The starting design is a 124-residue nanobody (VHH) modelled against a virulence factor domain-containing protein, of which the sequence here may be a single domain.

Target sequence: MAEITVVYWRDIPAQVIVGKGRRGSKAVLPERFEQAIDRCAMKIGAKDSDAYLSEWRKVPSGTAEGDPDAVAKETAERLDSEHGPDVIRVLIANDGWAKSA

Starting design: QVQLVESGGGLVQAGGSLRLSCAASGRTSGTKSLGWFRRAPGKEREFVATIVFSIGRTFYTDSVKGRFTISRDHAKNTVSLQMNSLRPEDTAVYYCAATEDVDSFTFVEDIDYWGQGTRVTVSA

In silico complex, binder last:
């Protein structure tokens, strides 16, 4: 069983890690996720490294069996499908947060 | 699996400029940031600058802000460091550095791949 970790900036996903530590298998989401994060960071005036970097968080997201590289890719594809253009637009409108209340 | 090759180092007088370049090759698809560390004589490697390769967002250590500019050529998988207003304190071996993590790149232990380094000497 391999641990799945999703890396978010606020509530926007950016990377999947399967396995422990930085040596785990990694998959990235499409560039539009990083672009959304950058738009949010610019809107809130996160001009310096501390403000931008403080919003990253690693979220345990379950476990899976199988090849860690394949699990990471599949998880990233699932996150991509769950965050279509409308979902991303709402996240950007809420400064990176999934809901205001 | 990623090879980093630096170029552009040399000897320059204080107040002068140099431009370093780093070319990445191999399996670069997992690389999230590409940047520069330096090691001055008798000191440990320290963070200088990095760029998030996909979006171009940049980060700098305080001592080089306003003097150094990092830029990318996305098509060629290269980054450049334009170093202006150089000081003797900037004398160091400059290392290209790459990480696969989206959230960490300023500490030596965050770095997944290193170049062999290029020497910059700034004379008084």
């Amino acid at each position: 069983m391999a641990e799945i970790t999703v890396v978010y900036w606020r509530d926007i996903p950016a990377q999947v890690i399967v396995g422990k530590g930085r040596r785990g298998s990694k998959a990235v989401l499409p560039e539009r996720f990083e672009q959304a994060i950058d738009r949010c960071a610019m809107k809130i005036g996160a001009k310096d490294s501390d403000a931008y970097l403080s919003e990253w968080r690693k979220v345990p997201s379950g476990t899976a069996e199988g090849d860690p590289d394949a699990v990471a890719k599949e998880t990233a594809e699932r996150l991509d499908s769950e965050h279509g253009p409308d979902v991303i637009r709402v996240l950007i409108a809420n400064d990176g947060w999934a809901k205001s209340a | 699996q990623v090879q980093l090759v630096e170029s552009g180092g040399g000897l320059v007088q204080a107040g002068g400029s140099l431009r370093l370049s780093c070319a990445a090759s191999g399996r670069t698809s997992g690389t999230k940031s590409l940047g520069w560390f330096r090691r001055a004589p008798g000191k440990e490697r320290e963070f200088v600058a990095t760029i998030v390769f996909s979006i171009g967002r940049t980060f700098y250590t305080d001592s080089v802000k306003g003097r150094f500019t990092i830029s990318r050529d996305h098509a060629k998988n290269t980054v450049s460091l334009q170093m202006n207003s150089l000081r003797p304190e900037d004398t160091a071996v400059y290392y290209c550095a790459a990480t696969e993590d989206v959230d960490s790149f300023t500490f030596v232990e965050d770095i997944d791949y290193w170049g062999q380094g290029t020497r910059v000497t700034v004379s008084a």

Every structure and every verdict on binding below is a prediction from a scored model of the interface, not a measurement. Residues are numbered sequentially along each chain, not by an antibody scheme.

The binder's CDR2 lies on the target's helices: Ser54 hydrogen-bonds to target Glu34, Ile55 rests on Glu34 and Asp38, Arg57 forms a salt bridge with Asp38, and Phe59 covers Ser49 and Tyr52. CDR3 reaches the strands, where the backbones of Glu100 and Val102 hydrogen-bond to target Gln15. Nearby, binder Asp101 pairs with target Arg22 and Lys26, binder Asp112 pairs with Arg22, and binder Phe105 meets the helical Leu53. CDR1 makes contact through Lys32. This design is the first lead, and each variant is built on and compared with the current lead.

## Variant 1: Phe105Trp

Phe105Trp enlarges the CDR3 ring that sits against target Leu53. The variant is far inferior by the score. It has no reliable pose from which to read contacts, but the indole may be too bulky for this spot on the helix.

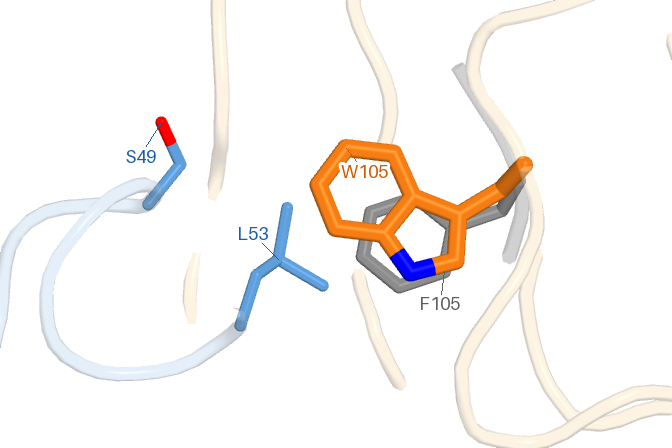
Phe105Trp beside target Ser49 and Leu53, with the old side chain in gray, the new one in orange and target residues in blue. Here and below, any dashes link polar atoms that lie close in one sampled model; the text goes by what most predictions agree on, which may be fewer bonds.

## Variant 2: Ser54Asp/Glu109Tyr

Binder Ser54 hydrogen-bonds to target Glu34, while binder Glu109 only grazes target Arg22. Ser54Asp/Glu109Tyr brings a large predicted loss, and the binder cannot be placed with confidence. Repulsion between the new aspartate and Glu34 is plausible, although the tyrosine may share the blame.

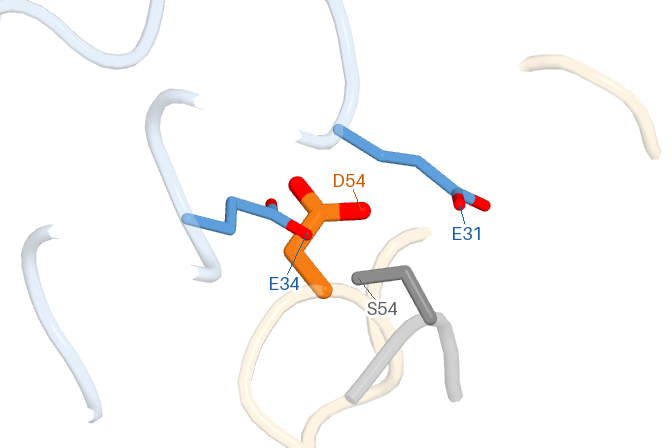
Ser54Asp near target Glu31 and Glu34, with the variant laid onto the earlier design's pose.

## Variant 3: Lys32Ala/Asp112Phe

Lys32Ala/Asp112Phe replaces a CDR1 lysine that touches target Val28 and pairs with Glu34, and a CDR3 aspartate paired with target Arg22. The combination is predicted to be advantageous and becomes the current lead. Ala32 makes no steady contact, and Phe112 lies against Arg22. An aromatic face can suit an arginine, but neither substitution is tested alone, and the contacts do not readily explain a gain after two salt bridges are lost.

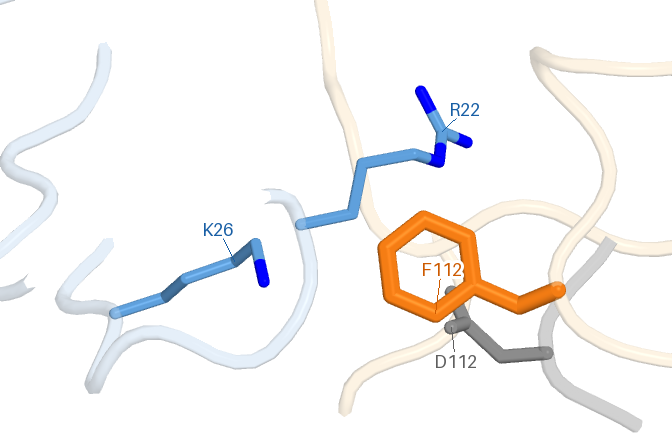
Asp112Phe with target Arg22 and Lys26.

## Variant 4: Phe105Glu

In the current lead, binder Phe105 nestles against target Ser49, Tyr52 and Leu53. Phe105Glu is predicted to be severely damaging, and no dependable pose emerges. A carboxylate is probably costly to strip of water on this largely nonpolar patch.

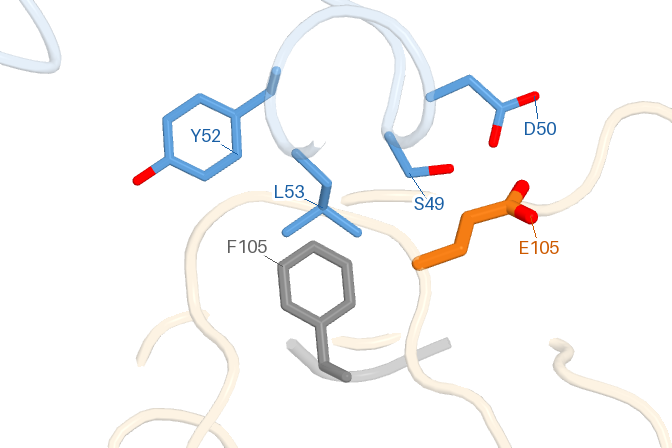
Phe105Glu superimposed on the earlier design's pose, with target Ser49, Asp50, Tyr52 and Leu53.

## Variant 5: Arg57Lys

Arg57Lys keeps the positive charge of the CDR2 residue that pairs with target Asp38 and leans on Met42. By the score it is far inferior, and its placement is uncertain. Charge alone seems insufficient, perhaps because lysine lacks the reach of arginine and the flat guanidinium that can offer a carboxylate paired hydrogen bonds.

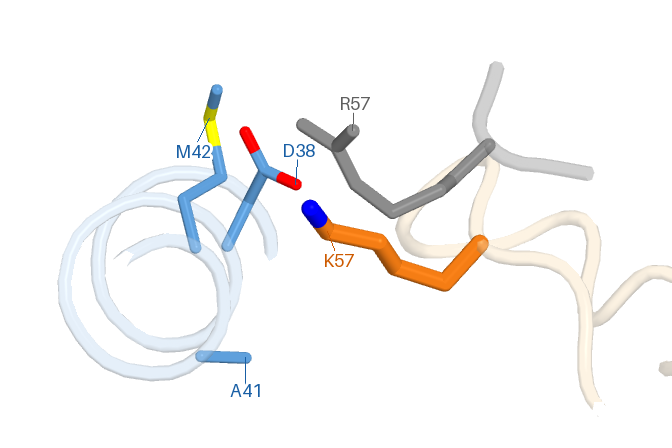
Arg57Lys with target Asp38, Ala41 and Met42.

## Variant 6: Glu100Thr/Ile111Asp

Glu100Thr/Ile111Asp alters two CDR3 residues, the first bonded through its backbone to target Gln15 and the second just brushing target Arg22. The predicted loss is large, with no trustworthy model of the complex. Since a backbone bond needs no particular side chain, a change in loop shape from either substitution is one possible cause.

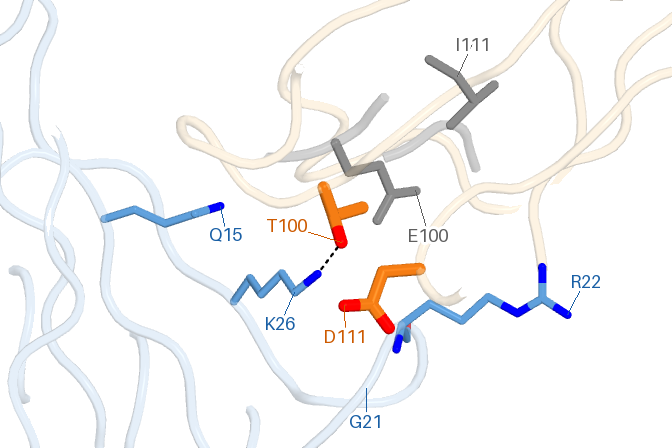
Glu100Thr/Ile111Asp with target Gln15, Gly21, Arg22 and Lys26.

## Variant 7: Val102Met/Phe105Val

Binder Val102 sits among target Gln15, Glu34 and Trp56, its backbone bonded to Gln15, while binder Phe105 covers the Leu53 patch. Val102Met/Phe105Val is predicted to be strongly damaging, and the binder finds no convincing position. Methionine may crowd the first site, or valine may underfill the second.

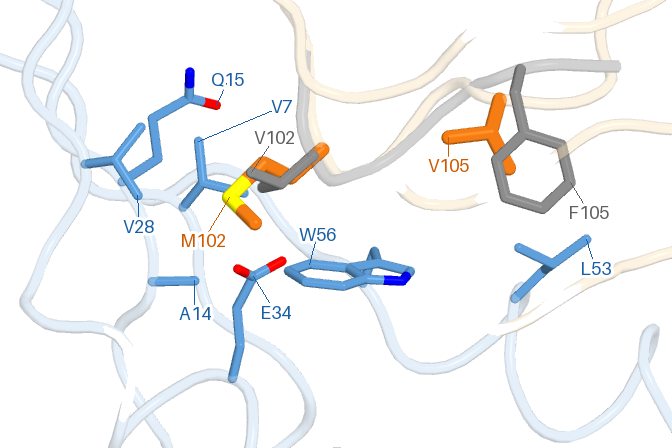
Val102Met/Phe105Val among target Val7, Ala14, Gln15, Val28, Glu34, Leu53 and Trp56.

## Variant 8: Arg57Glu

Arg57Glu reverses the charge facing target Asp38 and Met42. This variant falls far below the current lead by the score and yields no credible pose. An acid would be expected to repel Asp38, and the lysine result suggests that arginine's shape is missed as well.

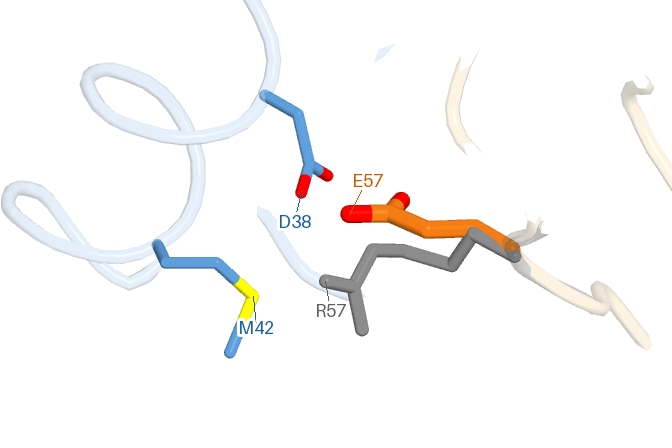
Arg57Glu laid onto the earlier design's pose, beside target Asp38 and Met42.

## Variant 9: Ser54Gly/Ile55Leu

Ser54Gly/Ile55Leu removes the hydroxyl bonded to target Glu34 and reshapes the side chain lying across target Glu34, Gln35 and Asp38. A large predicted loss follows, leaving the interface unresolved. Glycine may loosen CDR2, and leucine, which branches farther from the backbone, may fit the helix less well.

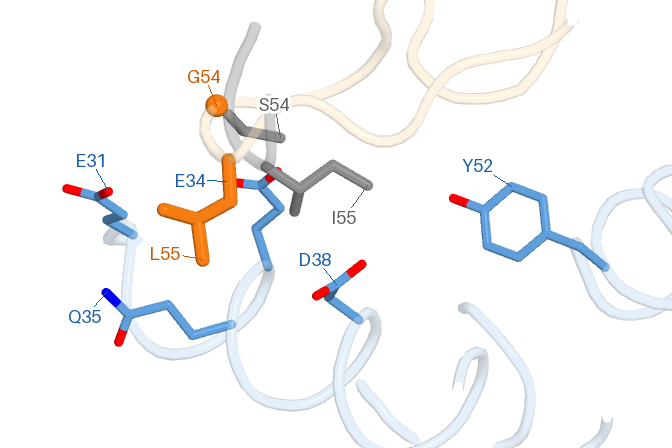
Ser54Gly/Ile55Leu with target Glu31, Glu34, Gln35, Asp38 and Tyr52.

## Variant 10: Glu100Leu/Phe112Asp

Glu100Leu/Phe112Asp changes the residue whose backbone bonds to target Gln15 and exchanges the ring on target Arg22 for the original aspartate. The pair is predicted to be tolerated, scoring about level, and is not carried forward. Leu100 keeps the backbone bond and touches target Lys26, while Asp112 regains its salt bridge. Both positions appear to accept different chemistries, unless opposing effects cancel.

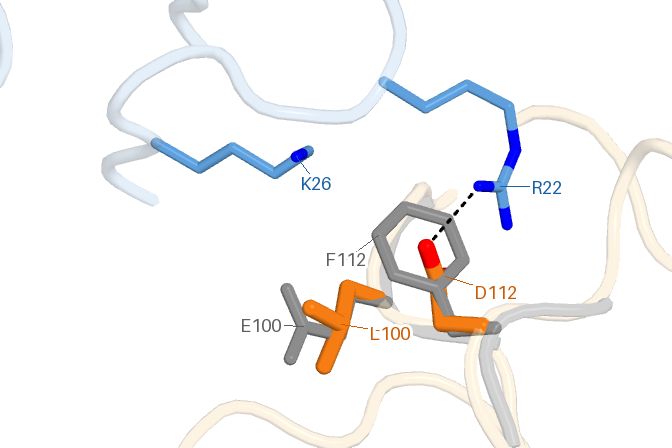
Glu100Leu/Phe112Asp with target Arg22 and Lys26.

## Variant 11: Ser54Arg

Ser54Arg puts a long, positive side chain in place of the serine that touches and hydrogen-bonds to target Glu34. It is far superior by the score and becomes the current lead. Arg54 forms a salt bridge with Glu34, lies along target Glu31 and hydrogen-bonds to the backbone of target Leu29. In CDR3, Val102 regains contact with target Val7, while Asp110 loses a backbone bond to target Arg22. Arginine probably succeeds by complementing the acidic helix while also reaching the loop before it.

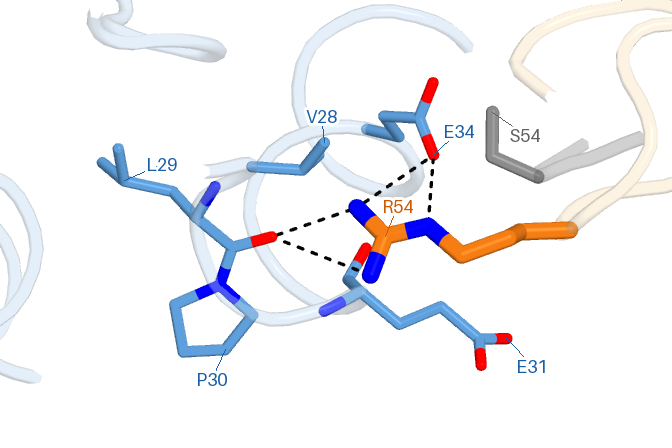
Ser54Arg with target Val28, Leu29, Pro30, Glu31 and Glu34.

## Variant 12: Asp101Gln/Phe105Ile

Binder Asp101 pairs with target Lys26, and binder Phe105 spans target Ser49, Tyr52 and Leu53. Asp101Gln/Phe105Ile produces a large predicted loss. Gln101 still touches Lys26 but without the salt bridge, and Ile105 reaches only Leu53. Poorer coverage of the helix is a likely contributor, though the lost charge may also count.

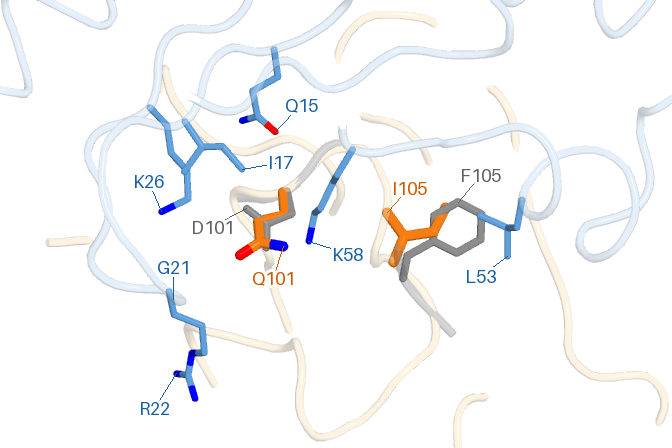
Asp101Gln/Phe105Ile with target Gln15, Ile17, Gly21, Arg22, Lys26, Leu53 and Lys58.

## Variant 13: Ile55Asn

Ile55Asn places an amide where isoleucine rests on target Glu34, Gln35 and Asp38. The substitution is predicted to be highly damaging, and the modelled complex is too uncertain to interpret. Although these target residues are polar, their aliphatic portions probably form a ledge that prefers a hydrophobic partner.

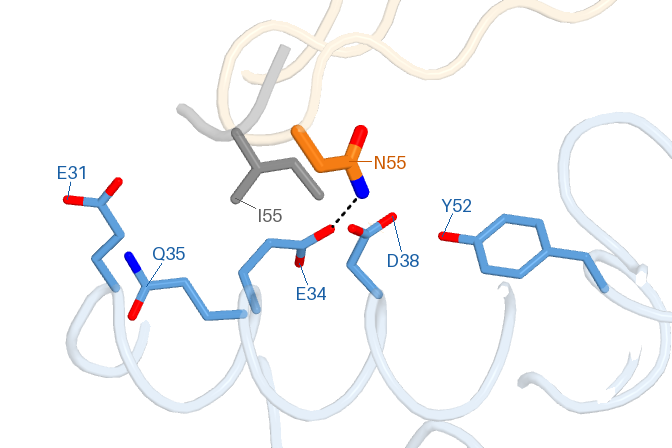
Ile55Asn with target Glu31, Glu34, Gln35, Asp38 and Tyr52.

## Variant 14: Phe105Met

Phe105Met trades the ring on target Ser49, Tyr52 and Leu53 for a flexible nonpolar chain. The result is inferior by the score. Met105 retains only Leu53, and binder Glu100 no longer rests against target Lys26. Hydrophobicity seems to do part of the job here, with the size and flatness of a phenyl ring supplying the rest.

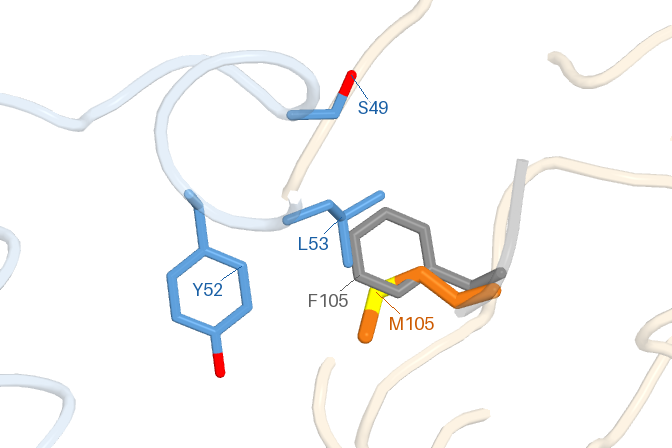
Phe105Met with target Ser49, Tyr52 and Leu53.

## Variant 15: Thr99Ser/Asp101Leu

Binder Thr99 has no lasting target contact, whereas Asp101 forms a salt bridge with target Lys26. For Thr99Ser/Asp101Leu, the predicted loss is large. Ser99 stays off the target, and Leu101 contacts target Ile17 and Lys26 without pairing charges. Other contacts shift, with binder Val102 leaving target Val7 for Val28 and Glu34. Either substitution may have reseated CDR3 less favorably.

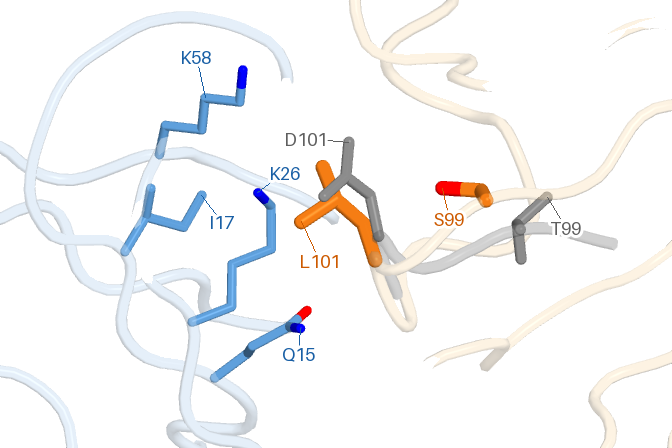
Thr99Ser/Asp101Leu with target Gln15, Ile17, Lys26 and Lys58.

## Variant 16: Ile55His/Asp110Tyr

Ile55His/Asp110Tyr replaces the isoleucine on target Glu34, Gln35 and Asp38, along with an aspartate that now scarcely reaches target Arg22. It is far inferior by the score, with no well-defined pose. A polar ring at position 55 may fit poorly, in keeping with Ile55Asn, but the tyrosine's share is unknown.

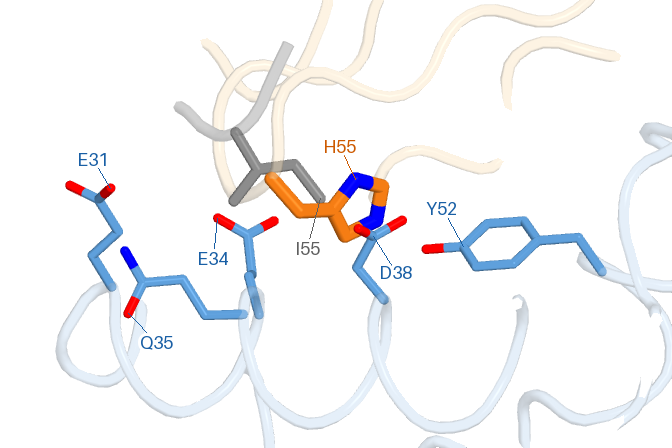
Ile55His overlaid on the earlier design's pose, with target Glu31, Glu34, Gln35, Asp38 and Tyr52.

## Variant 17: Asp101Gln/Asp103Trp

Asp101Gln/Asp103Trp neutralizes two CDR3 acids: Asp101 pairs with target Lys26, and Asp103 pairs with target Lys58 while touching Val7 and Trp56. The score is essentially unchanged, so the current lead stays. Gln101 only skims target Gln15, but Trp103 spreads over target Val7, Ile17, Trp56 and Lys58, and binder Val102 gains a backbone hydrogen bond to Trp56. Broader nonpolar contact may offset the missing salt bridges.

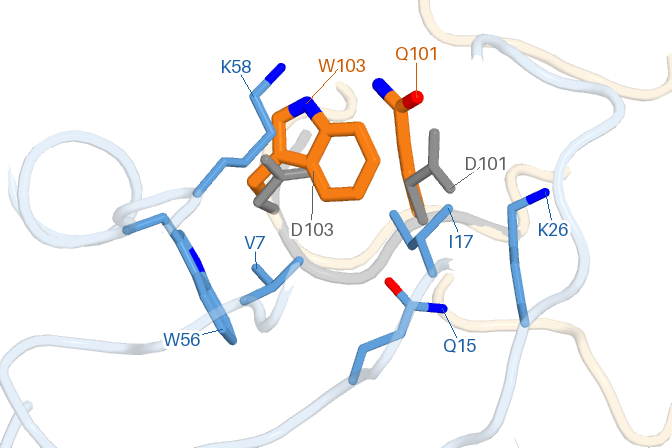
Asp101Gln/Asp103Trp with target Val7, Gln15, Ile17, Lys26, Trp56 and Lys58.

## Variant 18: Val52Leu/Phe112Asp

Binder Val52 in CDR2 has only marginal contact with target Glu34, and binder Phe112 lies against target Arg22 and Lys26. Val52Leu/Phe112Asp gives a predicted gain and becomes the current lead. Binder Leu52 reaches target Tyr52, and Asp112 restores the salt bridge with Arg22, although binder Ile55 loses touch with target Gln35. The longer leucine plausibly fills a gap beside the tyrosine, but its effect is not isolated.

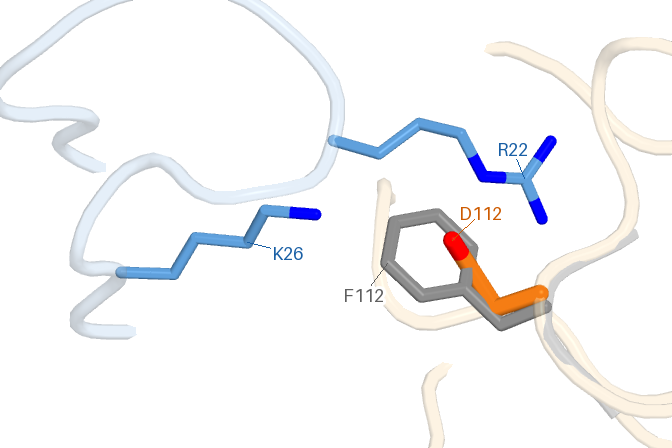
Phe112Asp with target Arg22 and Lys26.

## The best design and what the predictions favor

Variant 18 is the best overall, far superior to the start by the score and with a confidently predicted interface. It carries Lys32Ala/Val52Leu/Ser54Arg, with position 112 back at aspartate.

Final design: QVQLVESGGGLVQAGGSLRLSCAASGRTSGTASLGWFRRAPGKEREFVATILFRIGRTFYTDSVKGRFTISRDHAKNTVSLQMNSLRPEDTAVYYCAATEDVDSFTFVEDIDYWGQGTRVTVSA

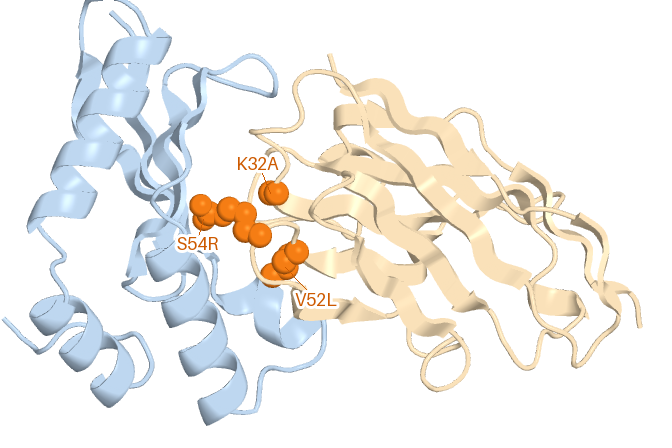
The whole final complex, with the target in pale blue, the binder in pale orange and side chains that differ from the start as orange spheres.

Against the target's acidic helix, the predictions favor two CDR2 arginines flanking a branched hydrophobe: Arg54 for target Glu34, Arg57 for target Asp38, and Ile55 between them. Ser54Arg is the only gain traced to a single substitution. The patch around target Tyr52 and Leu53 is served by binder Phe105, Phe59 and Leu52, with the strongest evidence for a phenyl ring at 105 and no variant testing position 59.

On the strand side, the favored CDR3 holds target Gln15 through the backbones of residues 100 and 102 and seats a compact valine against target Val7 and Trp56. Its acids meet the target's basic residues: Glu100 and Asp101 at Lys26, Asp103 at Lys58, and Asp112 at Arg22. These charges appear more negotiable, since some combinations exchange them for nonpolar contact with no predicted loss.

The predictions argue against lysine or glutamate at binder position 57, a polar residue at 55, and a larger, charged or aliphatic residue at 105. On the weaker evidence of paired substitutions, they also discourage aspartate or glycine at 54, leucine at 101 and methionine at 102.